The target is a resolvase from Gammaproteobacteria.

Target sequence: MLSAGLASARARGRNGGRPYKMTPVKLRLAMASMGQSETKVSTLCQELGITRQTLYRHISPVGQLRADGIKLLNRG

Starting nanobody, numbered sequentially along the chain: QLQLVESGGGLVQAGGSMRLSCAASRNVAYYAVGWHRQAPGKQRELVAKIYLDVISYADSVKGRFTISRDNTKNTVYLQMNSLKVEDTAVYYCAASDGDGGWDYWGQGTQVTVSS

Predicted complex (target, then binder):
Amino acid sequence: MLSAGLASARARGRNGGRPYKMTPVKLRLAMASMGQSETKVSTLCQELGITRQTLYRHISPVGQLRADGIKLLNRG
Amino acid sequence: QLQLVESGGGLVQAGGSMRLSCAASRNVAYYAVGWHRQAPGKQRELVAKIYLDVISYADSVKGRFTISRDNTKNTVYLQMNSLKVEDTAVYYCAASDGDGGWDYWGQGTQVTVSS
Repeated sequence: MLSAGLASARARGRNGGRPYKMTPVKLRLAMASMGQSETKVSTLCQELGITRQTLYRHISPVGQLRADGIKLLNRG
Repeated sequence: QLQLVESGGGLVQAGGSMRLSCAASRNVAYYAVGWHRQAPGKQRELVAKIYLDVISYADSVKGRFTISRDNTKNTVYLQMNSLKVEDTAVYYCAASDGDGGWDYWGQGTQVTVSS
């Protein structure tokens, strides 16, 4: 019987091991929110579960995609 | 250089409707385009944005304003319905073509809503 090693810290319940990973769903939500006067970027990051650094690698302050955001949404 | 020219503003009675147009000197399909407004004594605010298939609105105008784009005419519209006196402002069209903020601005068009 092959035990898959599901107990390893990297594989256990933390796909990617990075709870602050950008996803297409999170990015599209950010595209709508960024630039609006009521948007607080810190609150947005907290709600999406991403870091500010991760957010800005994917999207500009006005909600326009940067290279990493284009790559994520175009997924080859 | 991208040039933006707003039109369609004027005087309208509260409860009325008005459509603003933003004519661009070239194709803006890959730009983020936004309608902003500045009321007297207030900071300029984004009221509607269109970028690719993503559209968003300020909370104060949701359900009343609609942004749309006609790429064959290089024009972005703002349909404003159920207008209120507090919608009185100079309305600006702006576009962003890269990293950062709004790079290109029109001269603005006045919208005045009378009670």

Every structure and binding outcome here is a computed prediction, with no measured affinity behind it.

The first design makes the swap A32V in the binder's CDR1, where alanine only grazes target Q64. It scores above the start, and the swap is carried forward. Valine packs against Q64, so its two extra methyl groups probably fill space beside this target loop.

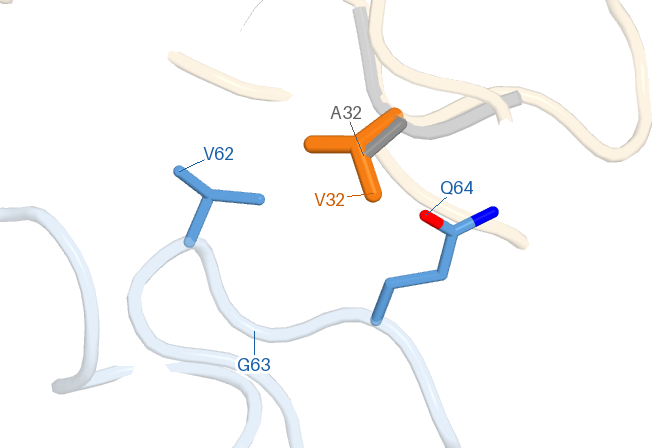
Binder swap A32V near target V62, G63 and Q64, with the old side chain gray, the new one orange and target residues blue. Throughout, dashed lines are the polar contacts of just the one model drawn; the text follows the consensus of the predictions, so the two can differ.

Next comes Y30L/D53E/V54A. Binder Y30 brushes target Q64, D53 forms a salt bridge with target R28, and V54 rests on target M31 and A32. The combination is expected to reduce affinity sharply and is dropped. No reliable bound arrangement emerges. A longer acid and a smaller hydrophobic group may both fit the target helix poorly, but the swaps cannot be judged separately.

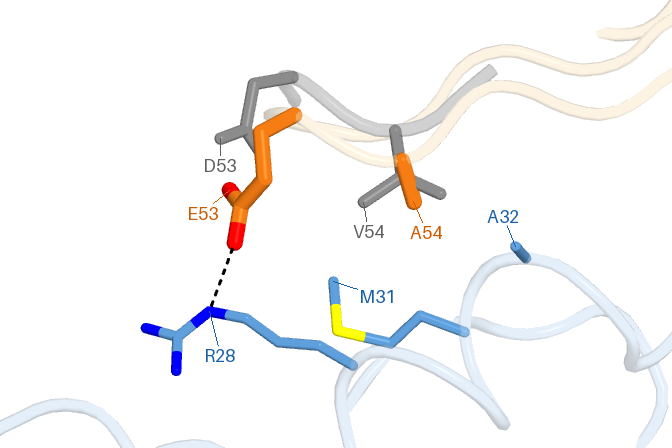
Binder swaps V54A and D53E with target R28, M31 and A32.

V32L lengthens the binder valine that lies against target Q64. The modelled interaction gets weaker than in the best design so far, so valine stays. Leucine still touches Q64, but the binder sits differently, suggesting that the longer side chain does not fit the earlier arrangement.

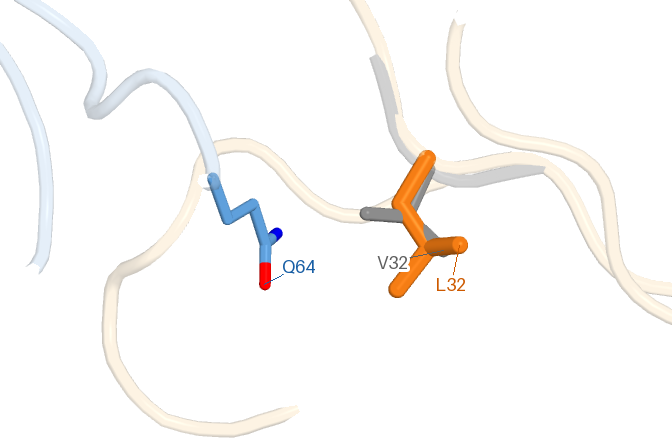
V32L beside target Q64, with the old binder laid onto the new pose.

In CDR3, S96V replaces a serine that hydrogen-bonds to target Q64. This design scores far below the best so far, and its placement on the target is uncertain. Valine has no hydroxyl to make that bond, and its branching may also crowd the glutamine.

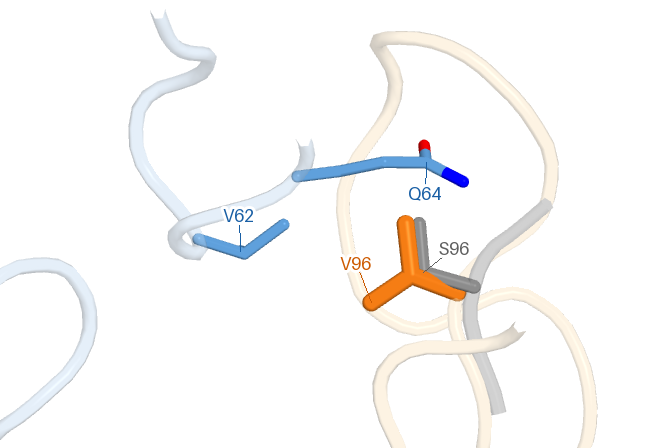
S96V with target V62 and Q64.

S56T adds a methyl group to a CDR2 serine that sits against target A32 and hydrogen-bonds to its backbone and to target Q36. The swap is predicted to diminish binding and is not kept. Threonine retains the A32 contacts but packs against Q36 without the hydrogen bond. The binder's backbone bond to Q36 moves from A58 to Y57, and packing against target G35 and E38 is lost. The methyl seems to nudge this whole edge of the interface.

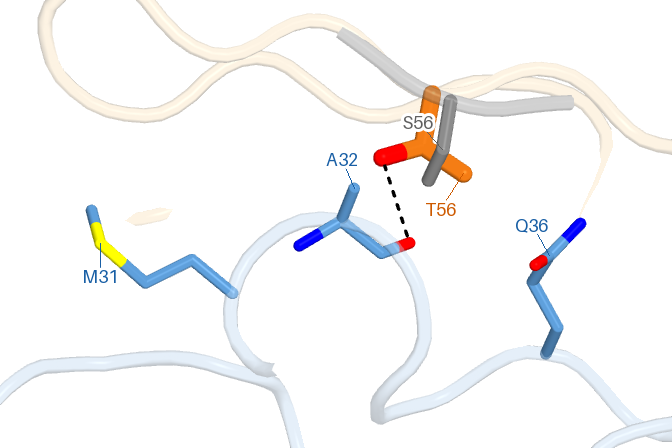
S56T with target M31, A32 and Q36.

D53M/V54Y/G100I changes the binder aspartate paired with target R28, the valine on target M31 and A32, and a CDR3 glycine that skims target S60, P61, V62 and R66. The modelled interaction becomes much weaker, with no convincing complex. Lost charge pairing and added bulk are both plausible causes.

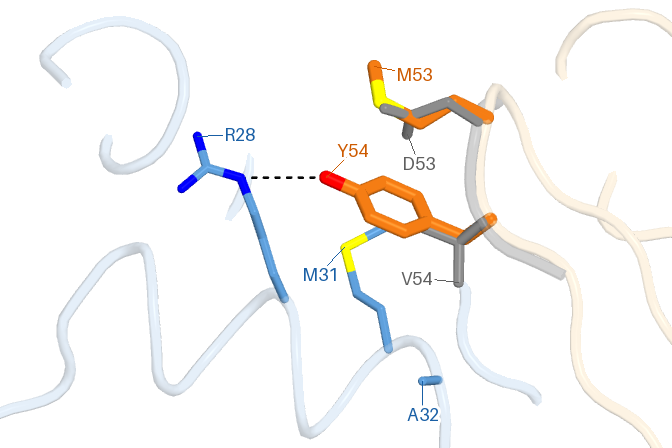
V54Y and D53M with target R28, M31 and A32.

V54W changes only the valine resting on target M31 and A32. A large drop in affinity is expected relative to the best design so far. There are no trustworthy new contacts to read, but tryptophan is probably too large for a position so close to the helix.

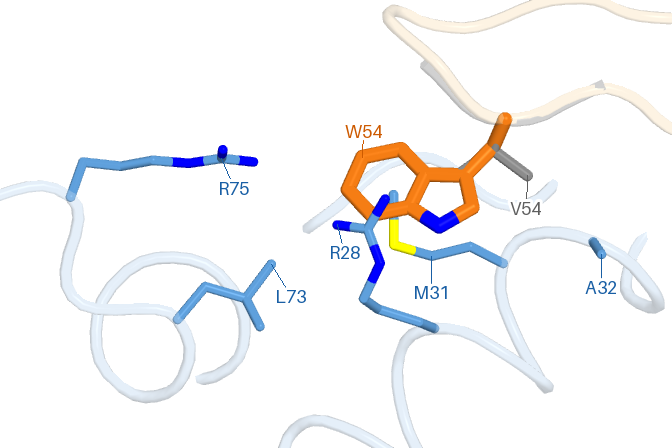
V54W laid onto the earlier pose, with target R28, M31, A32, L73 and R75.

Y51F/Y57R/A58G lies entirely in CDR2. Binder Y51 nestles among target M31, G63, Q64 and L65 and hydrogen-bonds to the L65 backbone. Y57 lightly touches target Q36, to which the A58 backbone bonds. The design scores far below the best so far and has no well-defined binding mode. The missing hydroxyl, the new charge or a more flexible backbone could each contribute.

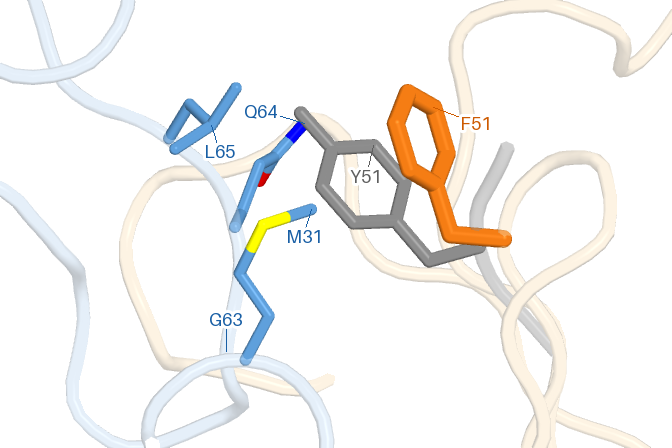
The Y51F swap of this combination laid onto the earlier pose, with target M31, G63, Q64 and L65.

Y51F alone keeps the aromatic ring and removes the hydroxyl that bonds to target L65. It is predicted to diminish binding greatly, again leaving the complex unresolved. This swap is thus enough for a large loss without the other two, probably because the hydrogen bond anchors the ring against the target loop.

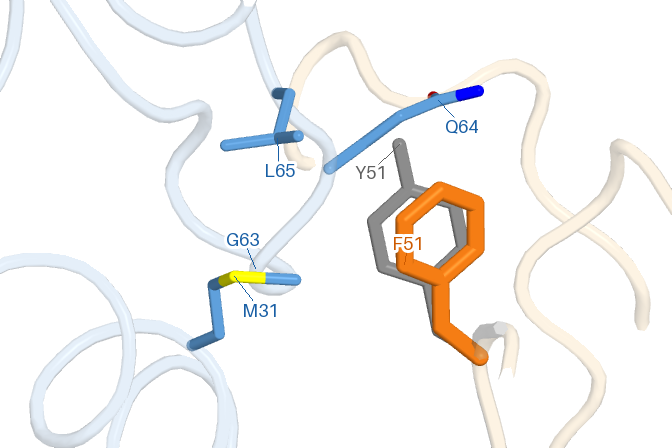
Y51F alone laid onto the earlier pose, with target M31, G63, Q64 and L65.

Y51L/S56R/G98A alters the same tyrosine, the serine bonded to target A32 and Q36, and a CDR3 glycine whose backbone bonds to target Q64. Expected affinity falls steeply, and the binder cannot be placed reliably. Leucine lacks the tyrosine hydroxyl too, which may be explanation enough, although arginine could also crowd the serine's site.

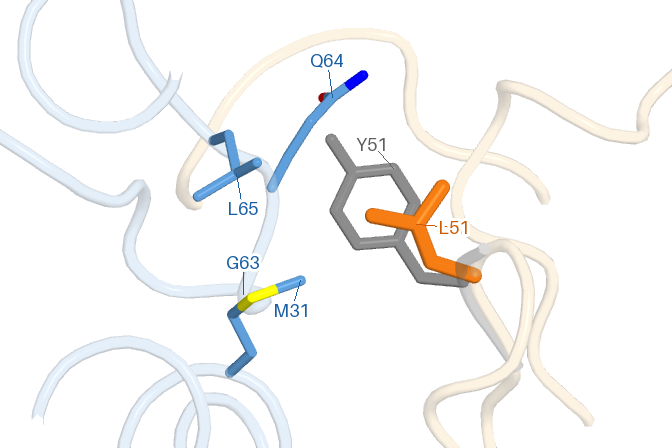
Y51L laid onto the earlier pose, with target M31, G63, Q64 and L65.

K49Y replaces a CDR2 lysine that hydrogen-bonds to the backbones of target M31, M34 and V62. The modelled interaction gets far weaker, and no dependable pose remains. Lysine's ammonium group can donate to several carbonyl oxygens at once, linking the helix and loops in a way tyrosine is unlikely to match.

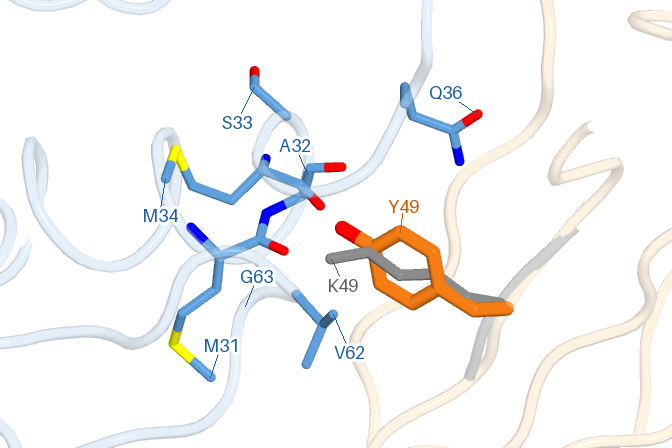
K49Y laid onto the earlier pose, with target M31, A32, S33, M34, Q36, V62 and G63.

With A32V still the only retained swap, D103A removes a CDR3 acid that has no lasting contact with the target. It is predicted to boost binding and joins the best design so far. Alanine makes no steady contact either, and binder D99 loses its salt bridge to target R66, so the contacts do not explain the gain.

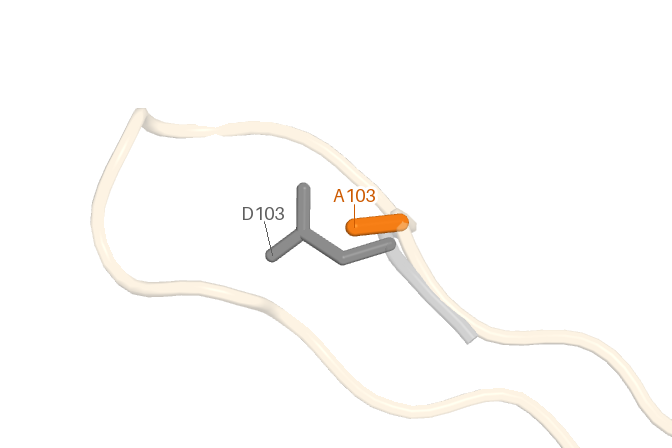
D103A, with no target residue close enough to be drawn.

Y30N/Y31I/D99E follows on this background. Binder Y30 and D99 only graze target Q64 and R66 respectively, while Y31 has no consistent partner. The design scores above the best so far, and all three swaps are carried forward. N30 makes a backbone hydrogen bond to Q64, I31 packs against Q64, and E99 makes a backbone hydrogen bond to R66. Binder V32 adds a backbone bond to Q64 and packing against target V62, while binder S96 and G98 give up their bonds to Q64. CDR1 appears to take over the hold on this glutamine, though no single swap can be credited.

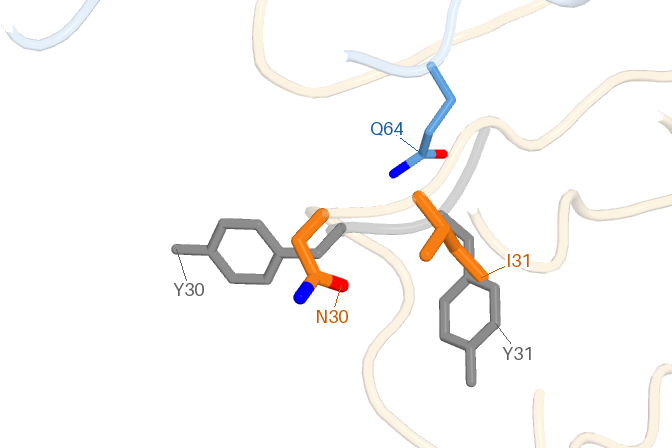
Y30N and Y31I with target Q64.

G100E puts an acid in place of the CDR3 glycine that now skims target S60, P61 and V62. Predicted binding is essentially unchanged, and glycine stays. The glutamate forms a salt bridge with target R66, whose benefit may be offset by the cost of shedding water or restricting the loop.

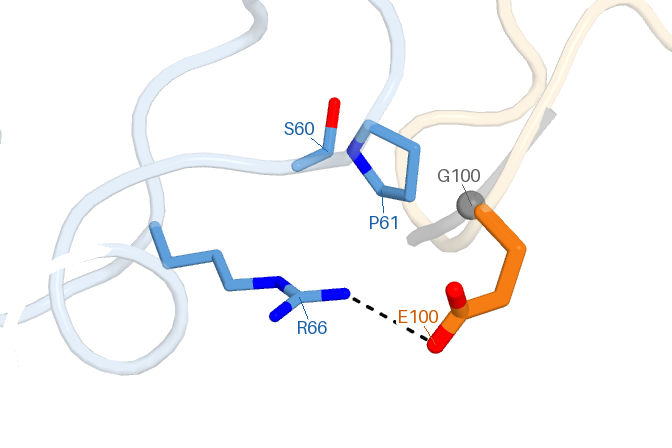
G100E with target S60, P61 and R66.

V32D introduces a charge where binder valine packs against target V62 and Q64 and bonds to Q64 through its backbone. The swap is expected to reduce affinity severely, and no credible complex results. Burying a carboxylate against a nonpolar valine, with no positive partner, is probably costly.

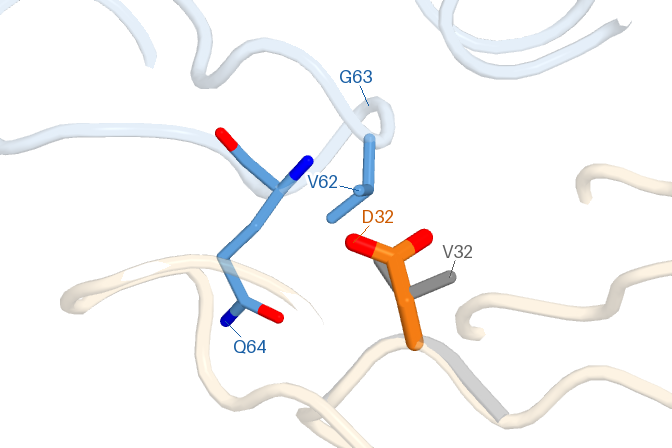
V32D laid onto the earlier pose, with target V62, G63 and Q64.

G100A adds a methyl to the binder glycine near target S60, P61 and V62. It scores about level with the best design so far and is not kept. Alanine only brushes P61 and V62, although binder S96 regains its bond to target Q64. As with glutamate, the position seems peripheral enough to accept a side chain without benefiting from it.

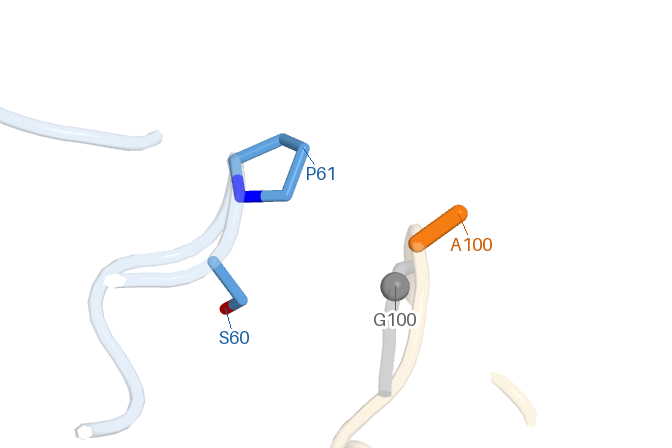
G100A with target S60 and P61.

The best design overall carries Y30N/Y31I/A32V/D99E/D103A. It scores far above the start, and its interface is confidently predicted.

Final sequence: QLQLVESGGGLVQAGGSMRLSCAASRNVANIVVGWHRQAPGKQRELVAKIYLDVISYADSVKGRFTISRDNTKNTVYLQMNSLKVEDTAVYYCAASDGEGGWAYWGQGTQVTVSS

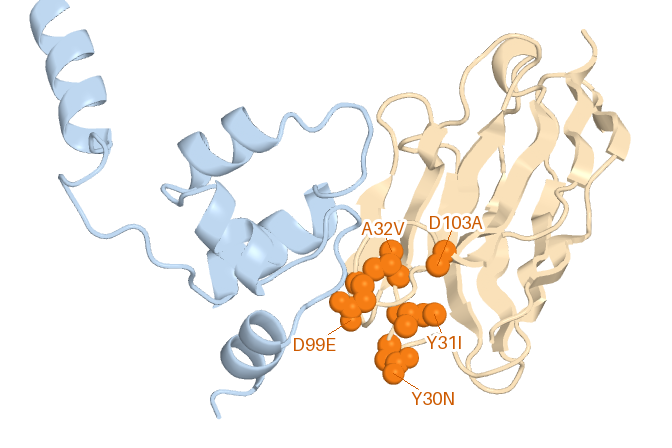
The whole final complex, with the target pale blue, the binder pale orange and side chains that differ from the start as orange spheres.

Against this target, the predictions favor a binder that preserves its CDR2 contacts: lysine at 49 to reach the target backbone, tyrosine at 51 with its hydroxyl on target L65, a compact hydrophobic residue at 54 against target M31 and A32, and a small serine at 56. Aspartate at 53 pairs with target R28, although it is never varied alone. Binder L46 and W102 add packing that goes untested.

Around target V62 and Q64, the predictions favor valine at binder position 32 over alanine, leucine or aspartate, and favor N30, I31 and E99 as a set. In CDR3 they prefer serine to valine at 96 and alanine to aspartate at 103, while glycine, alanine and glutamate fare alike at 100. They argue against extra bulk at 54 or 56, a longer or acidic side chain at 32, and any loss of the groups at 49 and 51 that hydrogen-bond to the target's backbone.